# Side-chain choices for an antibody Fv against a DUF1617 family protein

The target was a DUF1617 family protein: MVKMTNKEILEKVNVLGEISLRKLPVKVSYAIGKNISKVERELKHYNKERQKLIEEYCLKEDDGTLKITDGNYDIDPERLEYFNKEINELQEIEVEMNIHKFNIELLNGYEMSPGDLMCIDFMIEE

The starting Fv, with each chain numbered sequentially, was: VH: QVQLVQSGAEVKKPGASVKVSCKASGYDSTLAQINWMRQAPGQGLEWMGWINDLEDGIKYADKFQGRVTFTLDTSISTAYMELSRLRSDDTAVYYCARSFYQSNIFPYWGQGTLVTVSS VL: DVVMTQSPLSLPVTLGQPASISCRSSQSVVDSDGDNWLHWYLQKPGQSPQLLIYKASNRVSGVPDRFSGSGSGTDFTLKISRVEAEDVGVYYCMQSLHYPLTFGQGTKLEIK

Co-folded model of the target and the binder:
């Protein structure tokens, strides 16, 4: 089991997505795909909770719909500090995930930068 | 594999609206971020904006602001693009493409939807 | 808006010969981490665009080794070491560092 905050999960999804575009051993690609699915599932839950906060703090049109300007939700400026505090608290919540791991030896012969290896270290064994 | 399937071709008159759908299918049906592009006949590609199911939600290219609306229905893994007040120069093939959040790298594209605007 | 300028716009090539396509941006597309947000797509006749190269030089899985990307900052090159019949189509560079996202005009590759 691996623990991550929602914020860390948001960061990992982009890295996993980019790495999945590379030619990799089938067992590594399988593990990445499984972990992407798990990360995306947690992000859907995070997004549901974030949407509740937006619904609470966003200014409303006369018909009760959320006010949007230039593609962004218009958060009530008088409550913005509270909104940001609640979003930050939501992002800091820790989530446990059963991460699919693979043996580092499967990467022998494949070019990976040290930065890429550090980003996927959570799914590597040995 | 991720597959994006778009709605069929449309013929519209000037002043009308069109709504194009883009459904993610296959074993990974998560939308993530859907970008919209268009390509007029014999022309290059033009980015219209994106919608995602996370934090900031929507970005419209300034050129289309006020005429285009992106929506998602995550329960059926479908994104929508609606373009209003159509003009003849809106005739194009419209594409959806899935990207990773804010990376804006487009590995997966729909098949395209021809929208013809003529009187 | 960042203008992406490709050259040549038309590229007739003999089978088996190399090809090279240039893409120049009006502004730098390098982020603070040193990543080049420049990508290459191929649109084969009658098809949707397909991603070939991302972040200047990273080849997507399934793209043949004869394709390579290089360059940094504002000047980028896509090379095909030996052109094959299946390489026919229009090649686009795209930058994704600056909004709006912008594409080059396209380079139409044809077999002589």
């Amino acid at each position: 089991m691996v623990k991550m905050t929602n914020k860390e999960i948001l960061e990992k999804v982009n890295v996993l997505g980019e790495i999945s575009l590379r030619k990799l051993p089938v067992k590594v690609s399988y593990a990445i795909g499984k972990n992407i699915s798990k990360v995306e599932r947690e992000l859907k839950h995070y997004n549901k909770e974030r949407q509740k906060l937006i619904e609470e703090y966003c200014l409303k049109e006369d018909d009760g719909t959320l006010k949007i300007t230039d593609g962004n939700y218009d958060i009530d400026p008088e409550r913005l500090e509270y909104f940001n505090k609640e979003i930050n608290e939501l992002q800091e919540i820790e989530v446990e995930m059963n991460i699919h791991k693979f043996n580092i030896e499967l990467l022998n012969g494949y070019e990976m930068s040290p930065g890429d290896l550090m980003c996927i270290d959570f799914m590597i064994e040995e | 594999q991720v597959q994006l399937v778009q709605s069929g071709a449309e013929v519209k008159k000037p002043g009308a609206s069109v709504k194009v759908s883009c459904k993610a299918s296959g074993y990974d049906s998560t939308l993530a971020q859907i970008n919209w592009m268009r390509q007029a006949p014999g022309q290059g590609l033009e980015w219209m904006g994106w919608i995602n199911d996370l934090e900031d939600g929507i970005k419209y290219a300034d050129k289309f602001q006020g005429r285009v609306t992106f929506t998602l229905d995550t329960s059926i893994s479908t994104a929508y693009m609606e373009l209003s007040r159509l003009r003849s120069d809106d005739t194009a093939v419209y594409y959806c493409a899935r990207s990773f959040y804010q990376s804006n790298i487009f590995p997966y594209w729909g098949q395209g939807t021809l929208v013809t605007v003529s009187s | 808006d960042v203008v992406m300028t490709q050259s040549p716009l038309s590229l007739p090539v003999t089978l088996g010969q190399p090809a090279s396509i240039s893409c120049r941006s009006s502004q730098s597309v390098v982020d603070s981490d040193g990543d080049n947000w420049l990508h290459w797509y191929l649109q084969k006749p009658g098809q949707s665009p397909q991603l070939l190269i991302y972040k200047a030089s990273n080849r997507v899985s399934g793209v043949p080794d004869r394709f390579s990307g290089s360059g940094s900052g504002t000047d980028f090159t896509l090379k095909i070491s030996r052109v094959e019949a299946e390489d026919v189509g229009v090649y686009y560079c795209m930058q994704s560092l600056h909004y709006p996202l912008t594409f080059g005009q396209g380079t139409k590759l044809e077999i002589k």

All structures and binding effects described here were computed, and none was measured.

## 1. Light K55H

Light K55H, in CDR-L2, was predicted to be deleterious. The lysine had formed a salt bridge with target E18, whereas the histidine mutant could not be placed reliably. Histidine is shorter and mostly uncharged, so it was probably a poor partner for that glutamate. The starting Fv remained the current lead.

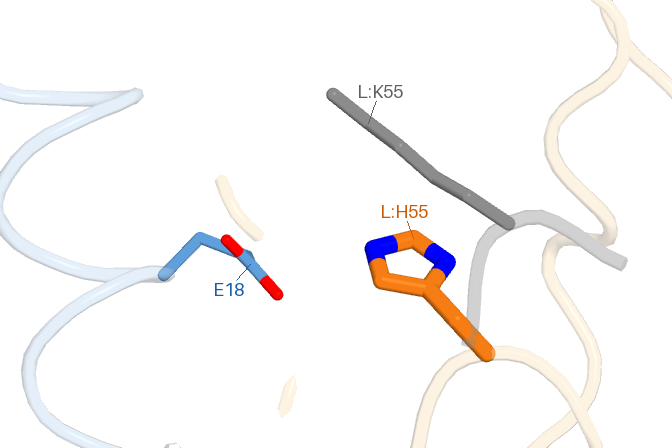
Light K55H beside target E18, with the old side chain in gray, the new one in orange and the target in blue. Throughout, dashed lines are the polar contacts of just the one model drawn; the text follows the consensus of the predictions, so the two can differ.

## 2. Light S61Y

The framework mutation light S61Y left predicted binding about the same and was not kept. Both residues made a backbone-to-backbone hydrogen bond with target L21, which needs no particular side chain. The tyrosine also leaned on target loop residues R22 and K23, while elsewhere heavy E55 lost its hydrogen bond to target Q91.

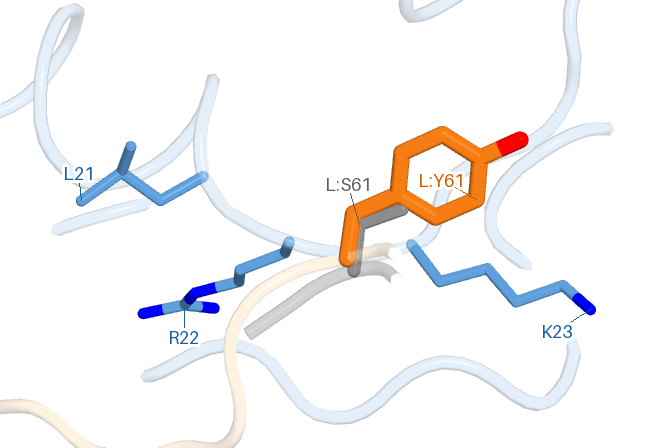
Light S61Y with target L21, R22 and K23.

## 3. Light K55N

With light K55N, predicted binding was weaker. In place of a complex with a salt bridge to target E18, the model gave no dependable arrangement. Asparagine can donate hydrogen bonds but, like histidine, lacks lysine's reach and steady positive charge, suggesting that polarity alone was not enough. The lysine stayed.

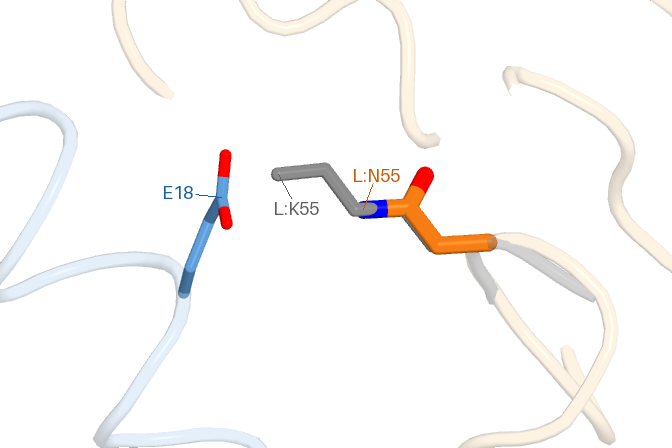
Light K55N near target E18, with the mutant superimposed on the earlier pose.

## 4. Heavy L54I

Heavy L54I, in CDR-H2, was predicted to be beneficial. The leucine had touched target L10, Y46 and N47 and made a backbone hydrogen bond to R50. The isoleucine rested against target L43 instead, and heavy E55 lost its hydrogen bond to target Q91.

Isoleucine is similarly hydrophobic but branches closer to the backbone, which may have changed how the loop sat. The contacts alone did not explain the gain. This mutant became the current lead.

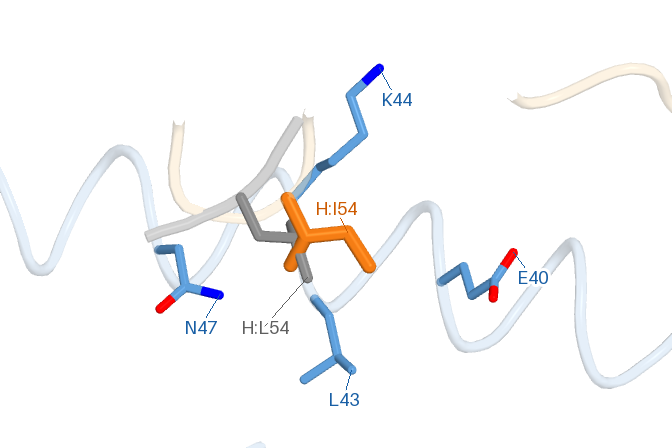
Heavy L54I among target E40, L43, K44 and N47, with the old binder overlaid on the new pose.

## 5. Heavy I54S

Heavy I54S was far less likely to bind, by the model. The isoleucine had lain against target L43, but with serine the binding geometry became uncertain. A small polar side chain presumably could not cover that hydrophobic part of the helix. The current lead kept its isoleucine.

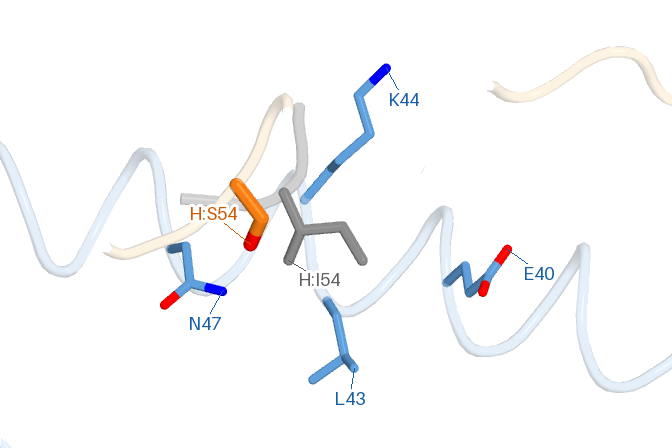
Heavy I54S, placed on the earlier pose, with target E40, L43, K44 and N47.

## 6. Light Y54Q

Predicted binding weakened with light Y54Q, in CDR-L2. The tyrosine had done two jobs, hydrogen bonding to the backbone of target E18 and covering target L21. No trustworthy placement emerged for the mutant, which was dropped. Glutamine can still form hydrogen bonds, so the missing aromatic surface was a plausible cause.

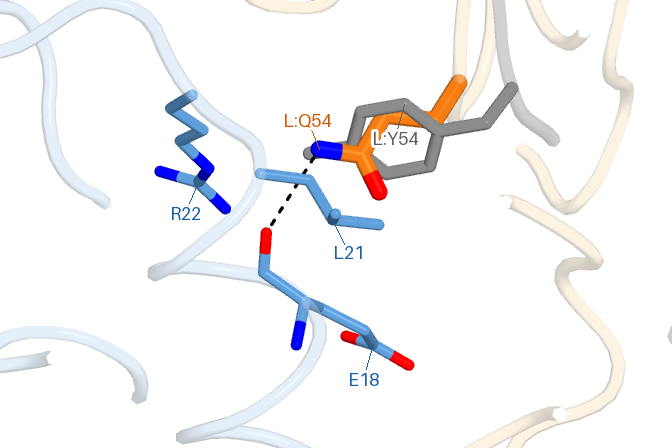
Light Y54Q with target E18, L21 and R22.

## 7. Heavy T30Y

Heavy T30Y, in CDR-H1, was predicted to be neutral. The threonine's hydrogen bond to target E40 gave way to tyrosine packing against target E40 and R41. The added surface may have roughly repaid the lost polar contact, and the mutation was not carried forward.

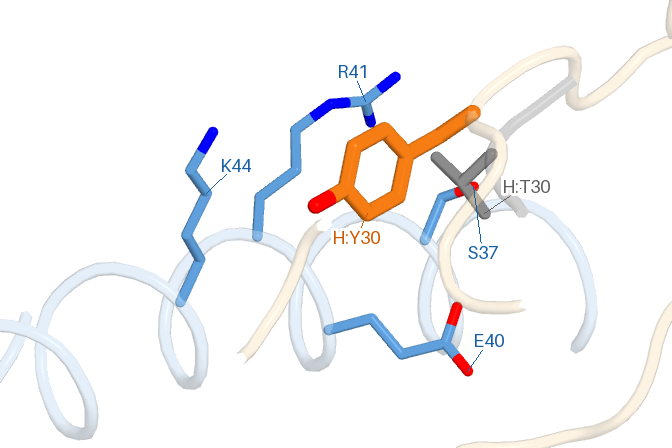
Heavy T30Y with target S37, E40, R41 and K44.

## 8. Heavy A32P and F100H

Together, heavy A32P in CDR-H1 and heavy F100H in CDR-H3 made little difference to predicted binding. The proline pressed against target E40, which the alanine had only grazed. The histidine kept the phenylalanine's contacts with target G17 and I36, lost L21 and formed a hydrogen bond to E40.

Target E40 also gained a backbone hydrogen bond with heavy Y101, but lost its hydrogen bond with heavy T30 and its salt bridge with heavy R98. The glutamate seemed to have swapped partners without net benefit. Neither mutation was kept.

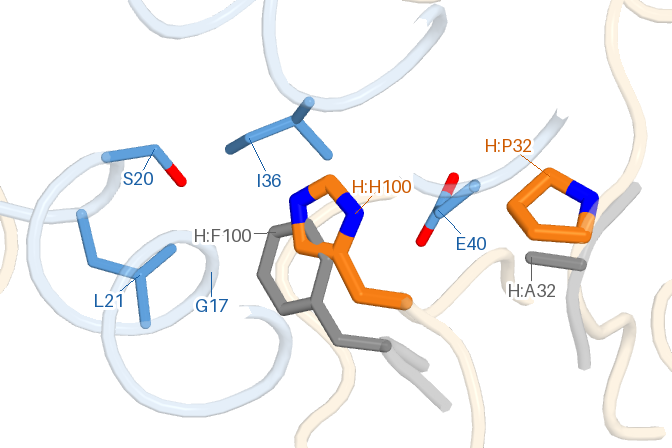
Heavy F100H and A32P with target G17, S20, L21, I36 and E40.

## 9. Light S61W

Light S61W made the Fv more likely to bind, by the model. In the current lead, the serine already touched target R22 and K23 and shared a backbone hydrogen bond with L21, and the tryptophan did the same. Its broad ring may have covered the loop more fully, but tyrosine had been neutral in the starting Fv, and the unchanged partners left the gain unexplained. The mutant became the current lead.

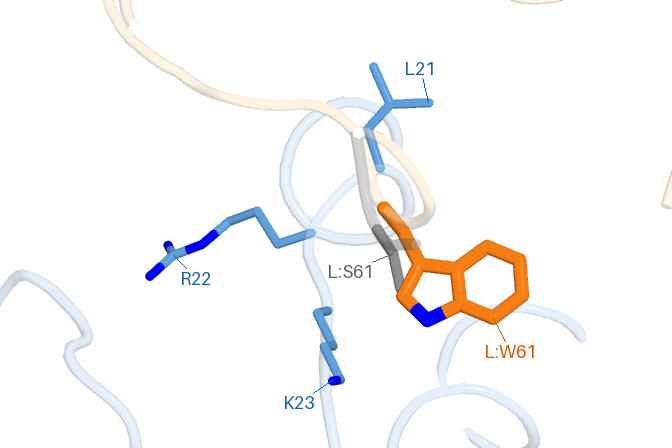
Light S61W with target L21, R22 and K23.

## 10. Heavy Y27W and S103V

The pairing of heavy Y27W in CDR-H1 with heavy S103V in CDR-H3 was predicted to be deleterious. The tyrosine had brushed target G33 and S37, while the tryptophan found no lasting contact. The valine lay against target N14, as the serine had.

Heavy E55 and D56 both gained salt bridges to target R50, so new charge pairs did not guarantee a better prediction. Either extra bulk in CDR-H1 or a nonpolar group beside the asparagine could have been responsible, and both mutations were discarded.

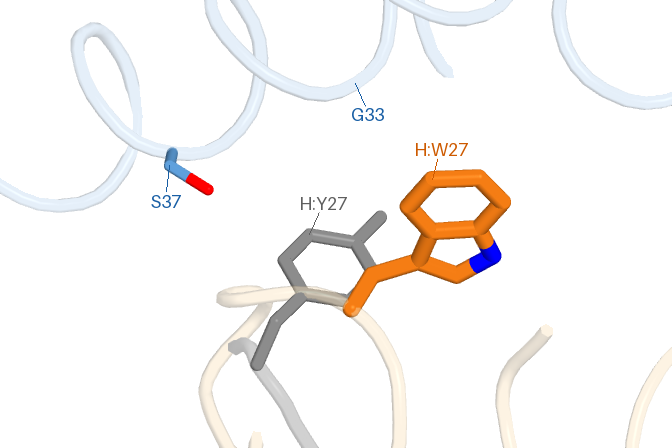
Heavy Y27W with target G33 and S37.

## 11. Heavy E55T

Predicted binding was stronger with heavy E55T, in CDR-H2. The glutamate had made a backbone hydrogen bond to target R50, whereas the threonine settled against target N47. A compact, uncharged side chain may have fitted this helix surface better. The gain came despite the loss of backbone hydrogen bonds from heavy I54 to target N47 and from heavy Y101 to target N14. The threonine joined heavy I54 and light W61 in the current lead.

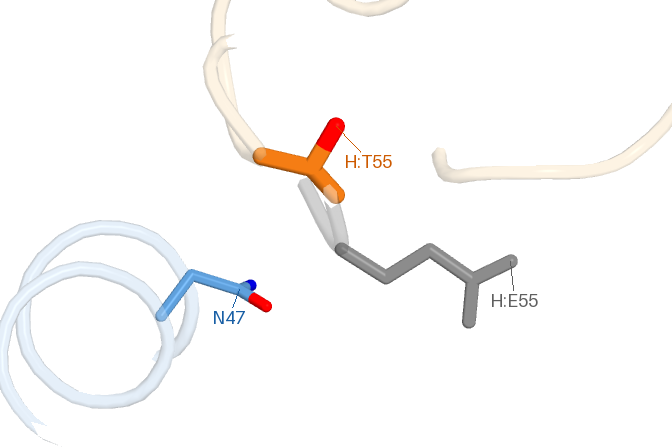
Heavy E55T beside target N47.

## 12. Heavy T30S and T55R

The double mutant heavy T30S and T55R was predicted to be strongly deleterious. The serine hydrogen bonded to target E40, which heavy T30 was by then scarcely reaching. The arginine gave up heavy T55's contact with target N47 and extended to target L10.

Heavy Y101 regained its backbone hydrogen bond to target N14 but lost its contact with L10 and its hydrogen bond to N47. Heavy I54 also came away from target E40. The long arginine may have displaced heavy Y101, although neither mutation was tested alone. The current lead was unchanged.

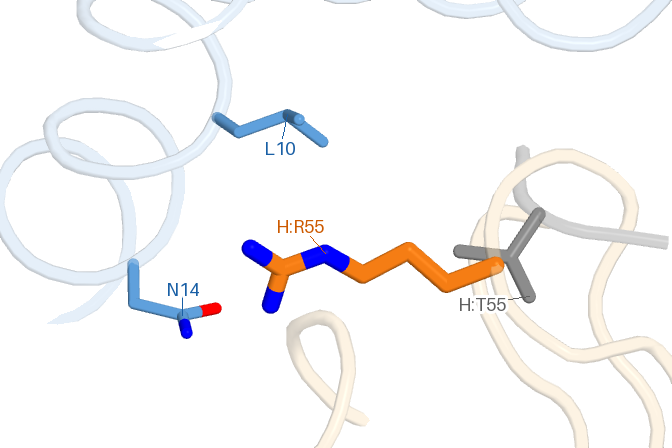
Heavy T55R with target L10 and N14, the old binder overlaid on the new pose.

## 13. Heavy P107F

Heavy P107F, in CDR-H3, gave much weaker predicted binding and was rejected. Proline and phenylalanine both touched target L21, and heavy F100 even gained a contact with target I36, so the contacts did not account for the drop. Proline restricts the backbone, and the loop may have depended on that restraint or lacked room for a larger ring.

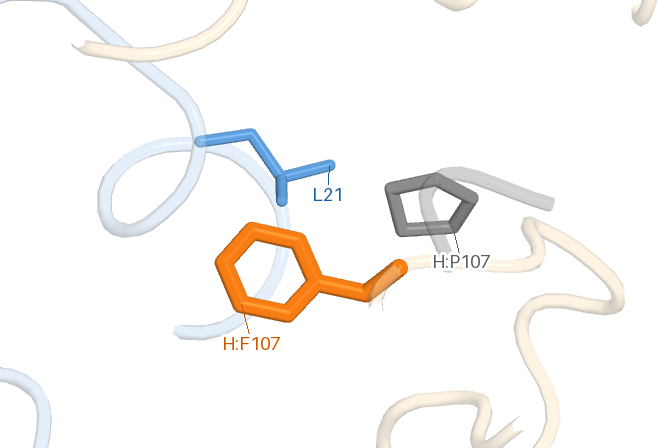
Heavy P107F beside target L21.

## 14. Heavy F100I

The heavy F100I mutant was less likely to bind, by the model. The phenylalanine had spanned target G17 and L21, but the isoleucine reached only G17. Glycine leaves a shallow opening on a helix, which a flat ring probably covered better than a branched side chain. That reading also fitted the tolerance of histidine in mutant 8, although a second mutation was present there. The phenylalanine was retained.

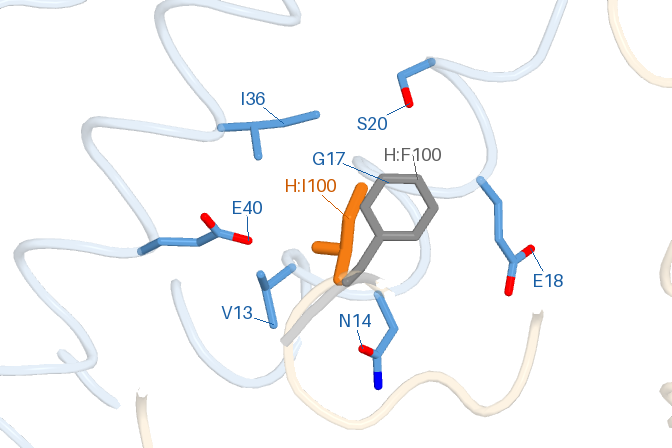
Heavy F100I with target V13, N14, G17, E18, S20, I36 and E40.

## 15. Heavy I54L

Restoring leucine through heavy I54L was predicted to be neutral. The isoleucine now contacted target E40, L43 and K44. The leucine kept E40 and K44, lost L43 and added a backbone hydrogen bond to target N47. Isoleucine's advantage in mutant 4 therefore seemed to depend on the surrounding sequence, perhaps on the neighboring heavy position 55. The current lead kept heavy I54.

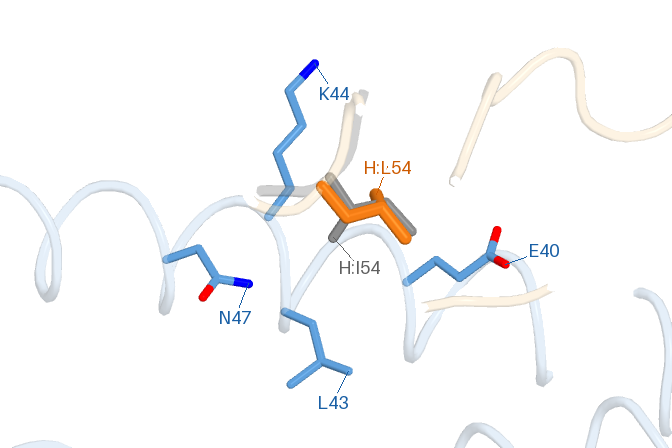
Heavy I54L with target E40, L43, K44 and N47.

## 16. Light Y54W and W61S

Combining light Y54W with light W61S was predicted to be beneficial. Like the tyrosine, light W54 lay against target E18 and L21 and hydrogen bonded to E18, but it also reached target R22. Light S61 preserved the backbone hydrogen bond with target L21 and the contacts with R22 and K23.

The larger ring at light position 54 offered a plausible explanation, though the two effects were not separated. Both mutations were carried forward.

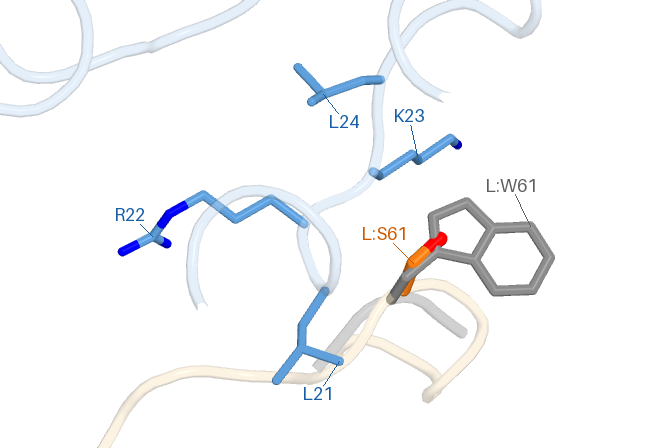
Light W61S with target L21, R22, K23 and L24.

## The final lead and what the target favors

Mutant 16 ranked highest overall: VH: QVQLVQSGAEVKKPGASVKVSCKASGYDSTLAQINWMRQAPGQGLEWMGWINDITDGIKYADKFQGRVTFTLDTSISTAYMELSRLRSDDTAVYYCARSFYQSNIFPYWGQGTLVTVSS VL: DVVMTQSPLSLPVTLGQPASISCRSSQSVVDSDGDNWLHWYLQKPGQSPQLLIWKASNRVSGVPDRFSGSGSGTDFTLKISRVEAEDVGVYYCMQSLHYPLTFGQGTKLEIK

It differed from the starting Fv by heavy L54I, heavy E55T and light Y54W, light position 61 having returned to serine. Its predicted binding was far stronger than at the start, and its interface was modelled with confidence.

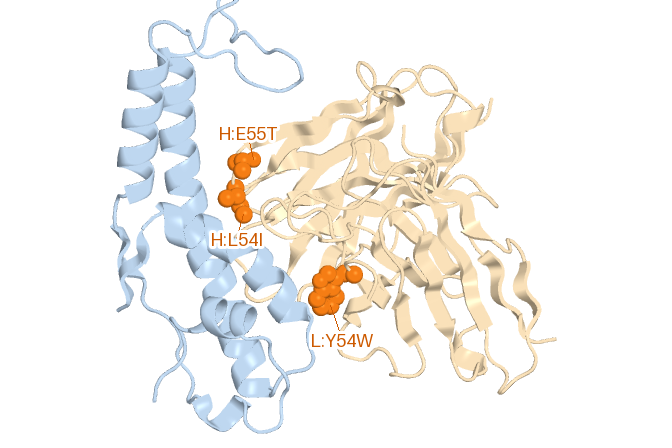
The final complex, with the target in pale blue, the Fv in pale orange and side chains that differ from the start as orange spheres.

Around target G17, E18 and L21, the predictions favored aromatic cover beside a positive charge. That meant a large ring at light 54, a flat ring at heavy 100, proline at heavy 107 and lysine at light 55 to pair with target E18. Light 61 held target L21 through its backbone and accepted small or aromatic side chains.

Along target E40 to K48, they favored a branched hydrophobic residue at heavy 54 and a compact threonine at heavy 55. Heavy R98, D53 and D56 formed salt bridges with target E40, K44 and K48, respectively, while heavy Y101 contacted target L10, V13, L43 and N47. These supporting residues were never varied.

The predictions argued against serine at heavy 54, shorter uncharged residues at light 55, loss of the ring at light 54 or heavy 100, and phenylalanine at heavy 107. Arginine at heavy 55 was also suspect, though tried only in a pair. Added contacts were an unreliable guide, especially when existing ones were lost in exchange.